Redesigning a nanobody against a Bacillales N-acetyltransferase

The binder, a nanobody, covers a surface of strands, nearby loops and a little helix on an N-acetyltransferase from Bacillales. All structures and outcomes here are computed, and none is measured.

Target, possibly one domain of the protein: MEIKQTVNKFYVGEESQPSAEITFVPAGDQRFIIDHTFVSDDLRGQGMGLQLVERVVQHAREQGKMIVPLCPFAKKTIDQHQHLQDVLVK

Starting nanobody: QVQLQESGGGLVQAGGSLRLSCAASGSISSFNSMGWYRQAPGKEREFVAAILSDGSTEYADSVKGRFTISRDNAKNTVYLQMNSLKPEDTAVYYCAVAAGSEYIKRYWGQGTQVTVSS

Structure prediction before any mutation:
């Protein structure tokens, strides 16, 4: 599955009706907020949710920014994977 | 479904204050988060503030210390007290709420205009 990117989201499938997506929005110059994660039933059990969170974490590293995970899935995912926690705002 | 009703926007001079309210109604009455985003003409929508179900809050750096978010769970209403307003705070302010356990769904208000004159 190819993960595609727009300005404020990573997604799989059609941009207007993605099969999976994660969105993030700026919260100033130093942070952005993960505020939405969706994975369709077709893609469940394939690690797609984790892959999307990993892509946002990689994007944050490249931009020199930190992440606030408002989305419960993103929060849980980062909490469970220590290698993703370098970008977490605490 | 959720319906969001925003109020409290308007025109104010720099240094002034406004208080936004957003009441949620409909079949969903429990929210993981309630918050505010804003969008100025020709710019991307940006995060302003959110309050989570556990009472914790997050603010954009540009509004920290000037804006205060609060919620009344009994009324499913979120408030944004905006003090020390600046012309750069001028935008349409959107209420947003999120519900769900594993994958959240966001619901958006129609927006209320806030204009800060110098």
């Amino acid at each position: 599955m190819e993960i595609k990117q727009t300005v404020n989201k990573f997604y799989v499938g059609e941009e207007s009706q993605p099969s999976a997506e994660i969105t993030f929005v700026p919260a100033g110059d130093q942070r952005f907020i993960i505020d939405h994660t969706f994975v369709s039933d077709d893609l469940r059990g394939q690690g797609m949710g984790l892959q999307l969170v990993e892509r946002v974490v990689q994007h944050a590293r490249e931009q020199g920014k930190m992440i606030v995970p408002l989305c419960p899935f993103a929060k849980k995912t980062i909490d469970q994977h220590q290698h993703l926690q370098d970008v977490l705002v605490k | 479904q959720v319906q969001l009703q925003e109020s409290g926007g308007g025109l104010v001079q720099a240094g002034g204050s406004l208080r936004l309210s957003c009441a949620a109604s409909g079949s969903i009455s429990s929210f993981n988060s309630m918050g505010w985003y804003r969008q100025a003409p020709g710019k991307e929508r940006e995060f302003v503030a959110a309050i989570l179900s556990d009472g914790s809050t997050e603010y954009a750096d540009s509004v920290k210390g000037r804006f205060t978010i609060s919620r009344d769970n009994a009324k499913n209403t979120v408030y944004l007290q905006m003090n020390s307003l600046k012309p750069e705070d001028t935008a349409v302010y959107y209420c947003a709420v999120a519900a769900g356990s594993e994958y959240i769904k966001r619901y958006w208000g129609q927006g209320t205009q806030v204009t800060v004159s110098s």

Residues are numbered sequentially along each chain, without an antibody numbering scheme. Every swap is in the binder, and each design is compared with the baseline, the best design up to that point.

1. S33F changes a CDR1 serine that has no steady contact with the target. What is its expected effect on binding? It is expected to enhance binding greatly, and it enters the baseline. The new ring packs against target D35 and L70, probably filling space that serine leaves empty.

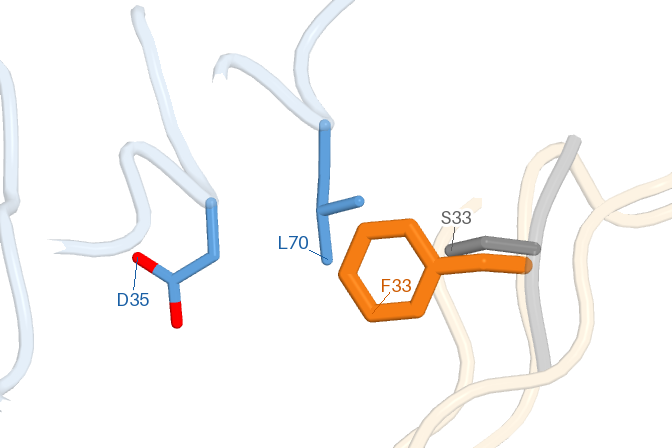
Close-up of S33F with target D35 and L70, showing the old side chain in gray, the new one in orange and target residues in blue. Here and below, any dashes link polar atoms that lie close in one sampled model; some don't hold up in repeat predictions, and the text doesn't count them.

2. E102P replaces a CDR3 glutamate that rests on target F73. How does this affect binding? Unfavourably: predicted binding suffers, and the baseline stands. Proline only grazes F73. Its short, rigid ring may be a poor substitute for glutamate's reach, even though binder I104 gains contacts with target H36 and T37.

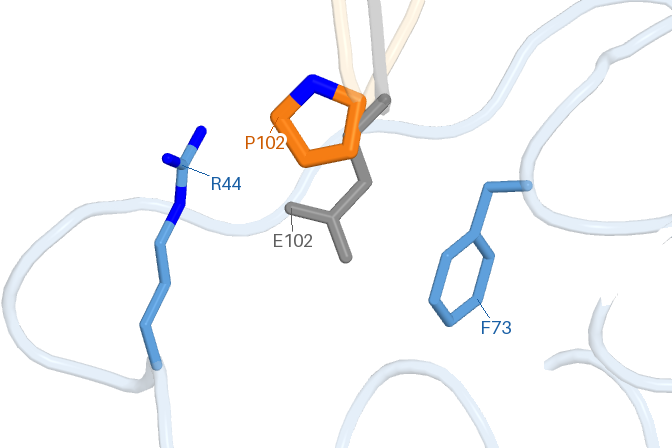
Close-up of E102P with target R44 and F73.

3. I104T alters a CDR3 residue that packs on target C71 and P72 and hydrogen-bonds through its backbone to H36. Which way does affinity shift? Upward, the prediction says, and the swap is carried forward. Threonine gives up C71, keeps the other contacts and adds a backbone-to-backbone hydrogen bond with target T37. Binder N32 also reaches target P72. A smaller, polar side chain may sit more comfortably against this strand.

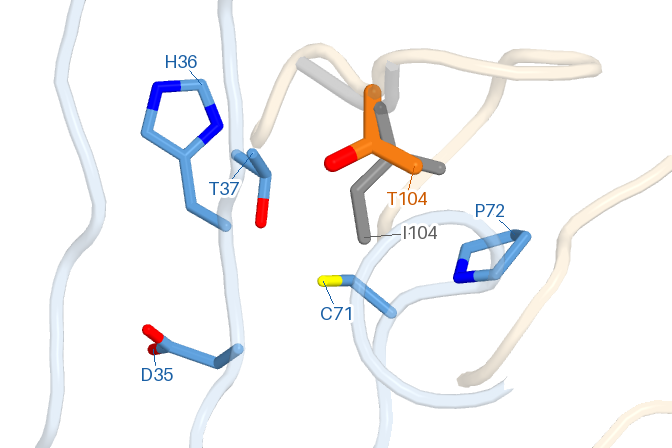
Close-up of I104T with target H36, T37, C71 and P72.

4. Y103Q replaces a CDR3 tyrosine that lies against target T37, F38, V39, R44 and F73. Is this a gain-of-affinity swap? No, it reduces predicted affinity and is dropped. Glutamine still touches F38 and V39 and hydrogen-bonds to the V39 backbone, but loses the rest, and binder T104 loses its backbone bond with target T37. A slim amide apparently cannot cover what the ring does.

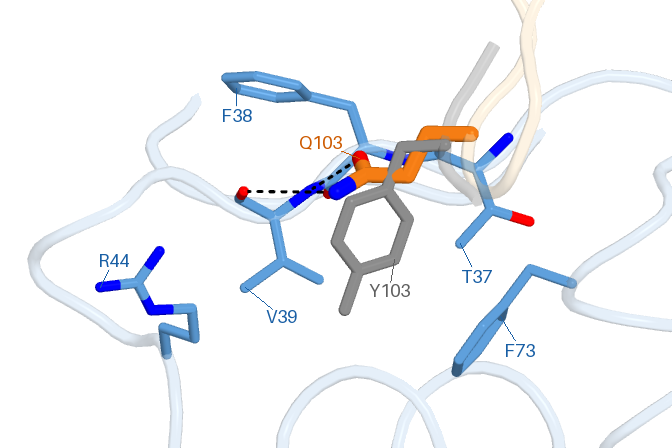
Close-up of Y103Q with target T37, F38, V39, R44 and F73.

5. Y103L and R106V replace that same tyrosine and a CDR3 arginine, which packs on target D35 and H36 and forms a salt bridge with D35. Do they make the binder less effective? Yes, it is predicted to be far less effective, and the baseline stays. The model cannot place this design with confidence. Losing the ring and the charge could both matter, but their shares cannot be separated.

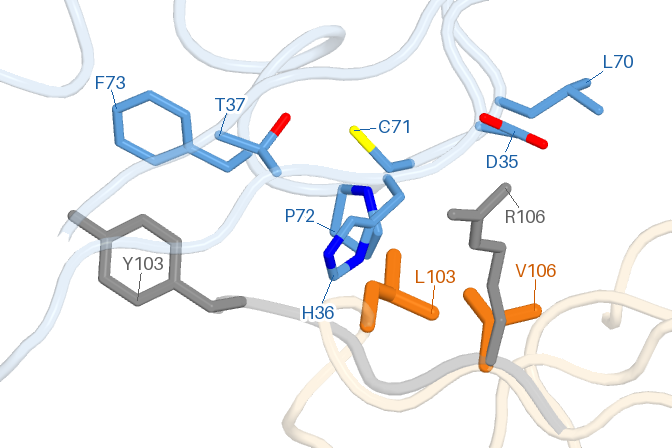
Close-up of Y103L and R106V laid onto the baseline's pose, with target D35, H36, T37 and F73.

6. N32L and F33Y change two CDR1 residues, the first touching target P72 and the second D35 and L70. Is binding lost? No, predicted binding is about the same, and the baseline is unchanged. Leucine keeps the P72 contact, while tyrosine stays on L70 and hydrogen-bonds to the D35 backbone. The pair is probably tolerated because it covers much the same surface.

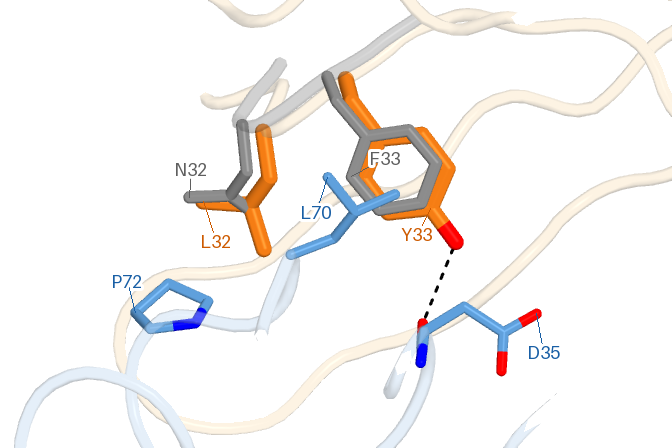
Close-up of N32L and F33Y with target D35, L70 and P72.

7. E102I returns to the glutamate, which in the present baseline forms a salt bridge with target R44 and both packs and shares a backbone hydrogen bond with F73. What effect is expected? It is expected to diminish binding, and is set aside. Isoleucine packs on target T37, V39 and F73, and its backbone bond goes to V39. The added packing seems not to make up for the polar contacts it replaces.

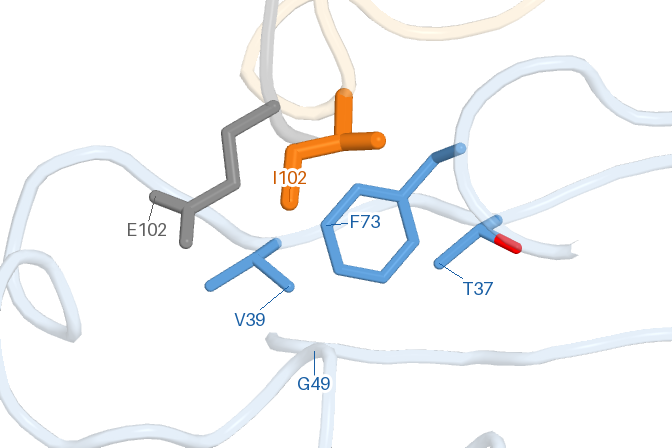
Close-up of E102I with target T37, V39 and F73, the old binder laid onto the new pose.

8. E58W replaces a CDR2 glutamate that pairs with target R31 and touches V68 and L70, while Y103V replaces the tyrosine spanning target T37 to V39, R44 and F73. How does binding fare? Very unfavourably in the model, so neither swap is kept. Tryptophan packs on target V68, L70 and V89 but has no salt bridge, and valine retains only F38. Either loss could contribute.

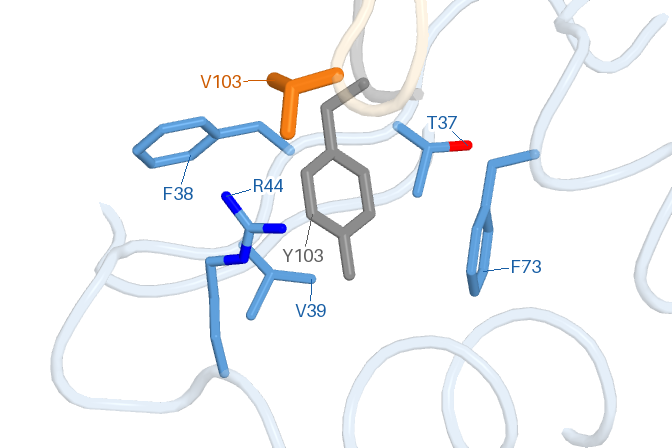
Close-up of Y103V with target T37, F38, V39, R44 and F73.

9. T104H and R106E change the threonine that bonds to target H36 and T37 and touches P72, and the arginine paired with target D35. In which direction does affinity move? Sharply downward, by prediction, and the baseline holds. No reliable pose emerges. Histidine may crowd the strand and glutamate may be repelled by D35, though this design isolates neither effect.

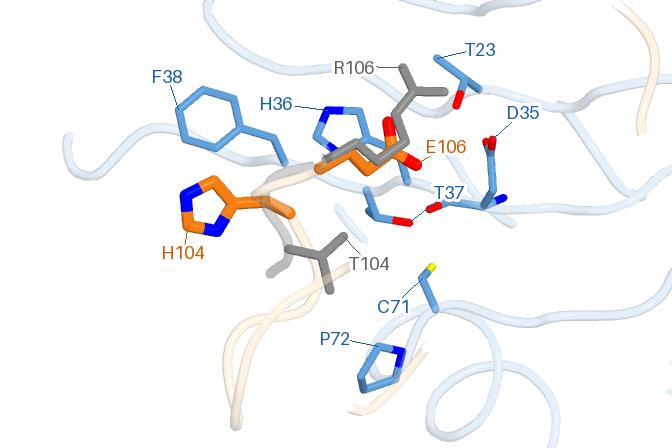
Close-up of T104H and R106E laid onto the baseline's pose, with target D35, H36, T37 and P72.

10. G100V and T104R replace a CDR3 glycine that just brushes target P72 and the threonine held against H36 and T37. Do they bring a gain in affinity? No, computed affinity falls steeply, and both are discarded. Valine finds no steady partner, arginine touches only target F38, and binder Y103 slips off target T37 and V39. The loop appears to lose its seat along the strand.

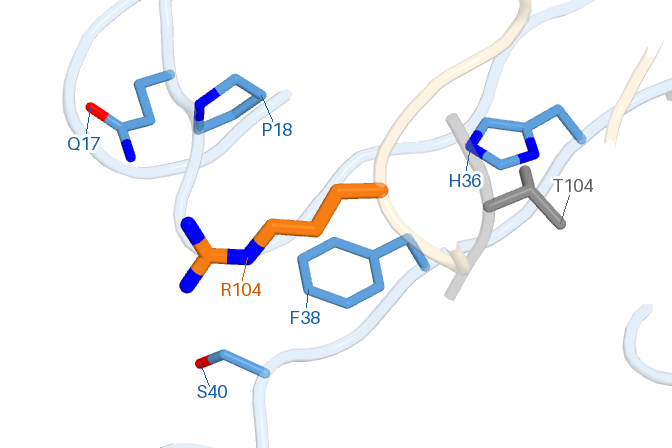
Close-up of T104R with target H36, F38 and S40, the old binder laid onto the new pose.

11. R106F, on its own, replaces the arginine that lies on target H36 and forms a salt bridge with D35. Is the binder less effective? Yes, far less in the prediction, and the baseline keeps arginine. The complex has no trustworthy pose, so new contacts cannot be read. Phenylalanine offers bulk without charge, which suggests that the pairing with D35 matters.

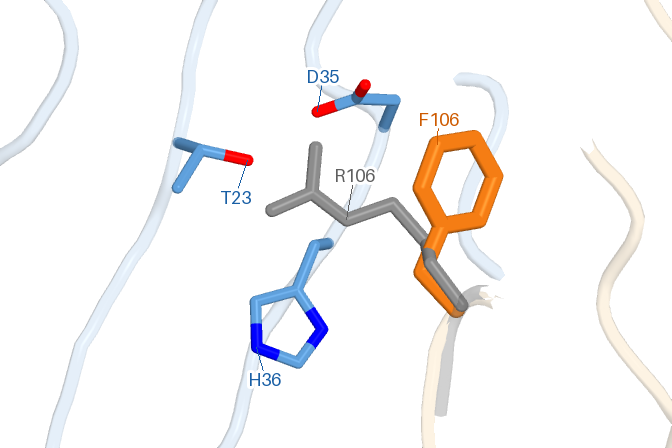
Close-up of R106F laid onto the baseline's pose, with target T23, D35 and H36.

12. T104R now comes alone, replacing the threonine that meets target H36, T37 and P72. Does it cost binding? Yes, modelled binding declines greatly, and threonine stays. Arginine loses the backbone bonds and lies against target F38 and R44, bringing two positive charges together. Both poses with arginine here lack those bonds, so poor fit is a likelier common cause than repulsion alone.

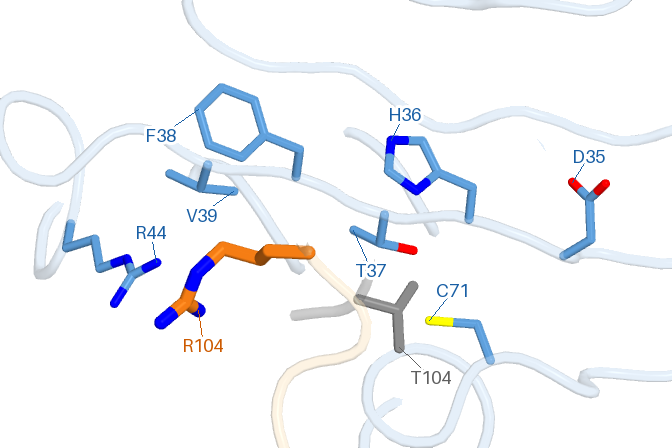
Close-up of T104R with target H36, T37, F38 and R44.

13. Y59R changes a CDR2 residue whose backbone hydrogen-bonds to target R31. What should this do to binding? It is expected to have essentially no effect, and the baseline remains. Arginine makes the same bond. Since the contact uses the main chain, the side chain probably matters little.

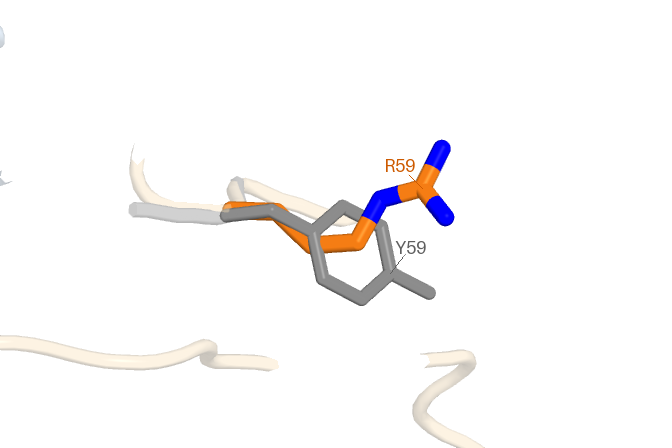
Close-up of Y59R, with no target residue near enough to be drawn.

14. F33S and T104V replace the ring on target D35 and L70 and the threonine at H36, T37 and P72. How is binding affected? Very unfavourably: predicted binding suffers badly, and the pair is not kept. Serine has no steady contact, and valine keeps P72 without the backbone bonds. Undoing the swap from design 1 probably explains part of the drop, so the value of threonine's hydroxyl remains uncertain.

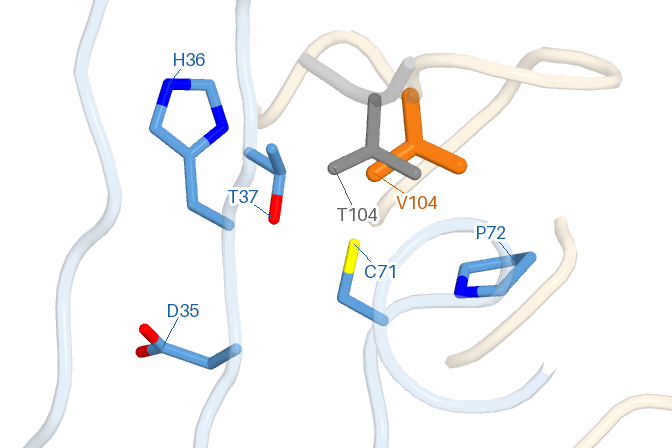
Close-up of T104V with target H36, T37 and P72.

15. G100S and R106Y change the glycine at the edge of target P72 and the arginine on D35 and H36. Where does affinity go? Far downward in the model, leaving the baseline as it is. Serine makes no lasting contact. Tyrosine packs on both D35 and H36 and bonds to the D35 backbone, but cannot form a salt bridge. This fits a need for positive charge, although the glycine swap may contribute.

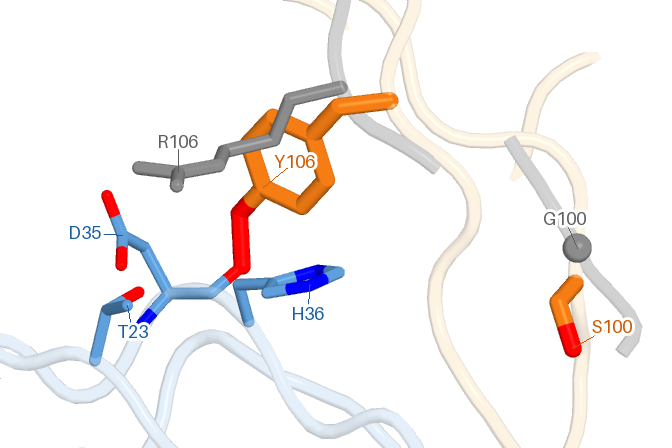
Close-up of G100S and R106Y with target T23, D35 and H36.

16. A98N and K105R change two CDR3 residues, neither in steady contact with the target. Is affinity gained? Yes, predicted affinity improves, and both join the baseline. Asparagine hydrogen-bonds to the backbone of target D35, arginine packs on F38, and binder T104 adds a side-chain bond to target H36. These additions seem to outweigh contacts lost by binder Y37 and F47, though neither swap can be credited alone.

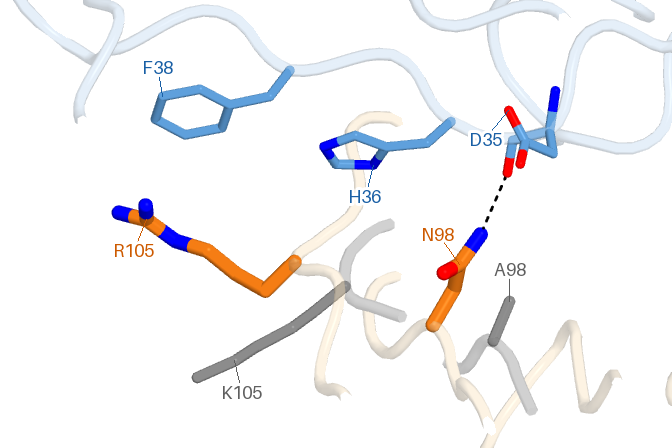
Close-up of A98N and K105R with target D35, H36 and F38.

17. L52I changes a CDR2 leucine that packs on target L70. Does this leave the binder less effective? No, it is predicted to be about equally effective, and the baseline keeps leucine. Isoleucine, similarly sized and hydrophobic, also packs on L70. Binder R105 leaves target F38 and binder T104 loses its backbone bond to target H36, at no evident cost.

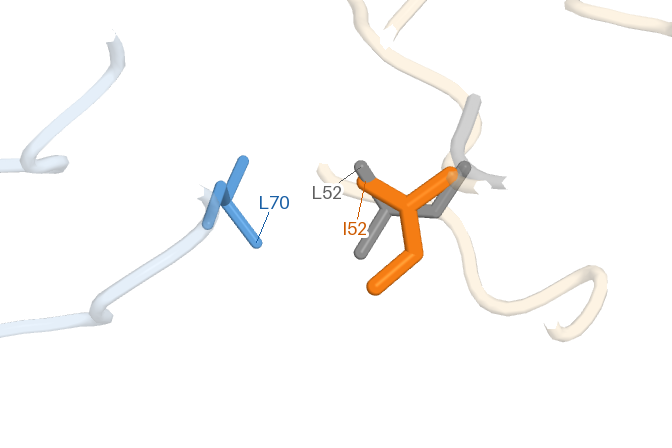
Close-up of L52I with target L70.

18. S101L and Y103V replace a CDR3 serine that skims target P72 and the tyrosine on T37, F38, V39, R44 and F73. Is binding lost? Yes, predicted binding declines, and the baseline stands. Leucine still only skims P72, while valine holds just V39 and F73. The smaller footprint at binder position 103 is the likely cause, in line with design 4, though the swaps are not separated here.

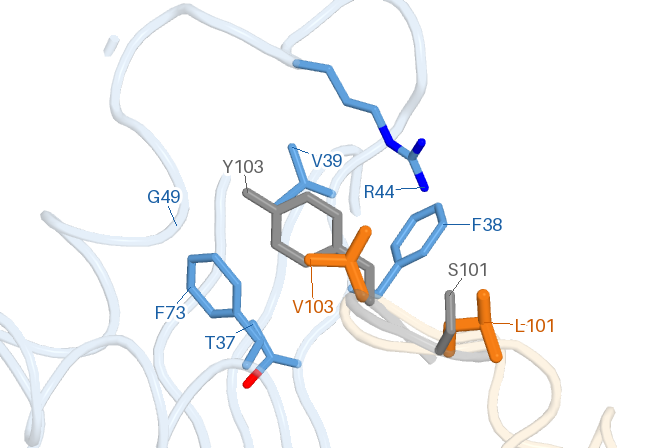
Close-up of S101L and Y103V with target T37, F38, V39, R44 and F73.

The best overall is design 16, which carries S33F, A98N, I104T and K105R. It is predicted to bind far better than the starting nanobody, with a confidently modelled interface.

Final nanobody: QVQLQESGGGLVQAGGSLRLSCAASGSISSFNFMGWYRQAPGKEREFVAAILSDGSTEYADSVKGRFTISRDNAKNTVYLQMNSLKPEDTAVYYCAVNAGSEYTRRYWGQGTQVTVSS

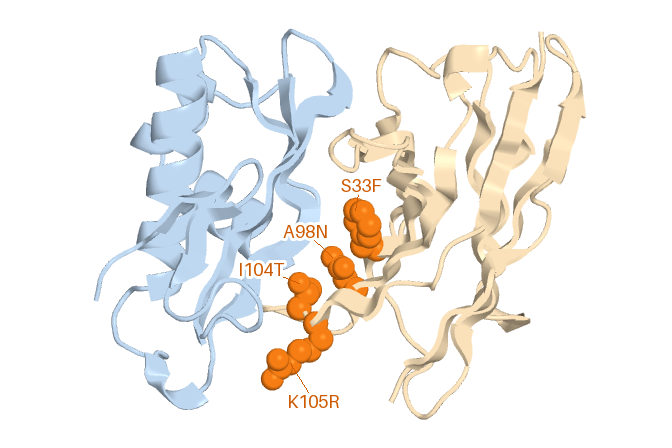
The whole final complex, with the target in pale blue, the binder in pale orange and side chains that differ from the start as orange spheres.

The predictions favor a binder that follows the target strand from D35 to V39 and covers the neighbouring L70, P72 and F73. At binder position 33 they favor an aromatic ring against target D35 and L70, at 103 a tyrosine spanning target T37 to V39, R44 and F73, and at 106 an arginine paired with target D35. Compact, polar threonine suits binder position 104, where it bonds to target H36 and T37, and glutamate is preferred at 102. Binder N98 and R105 are favored as a pair.

Outside that core, the final model has binder Y37 and F47 packing on target V25, and binder E58 and D61 forming salt bridges with target R31, though none of these is tested alone. Binder position 52 accepts leucine or isoleucine, and 59 accepts tyrosine or arginine.

The predictions argue against serine at binder position 33, proline or isoleucine at 102, a smaller side chain at 103, a bulky one at 104 and loss of the positive charge at 106. Added hydrophobic contact does not appear to repay the loss of a salt bridge on this surface.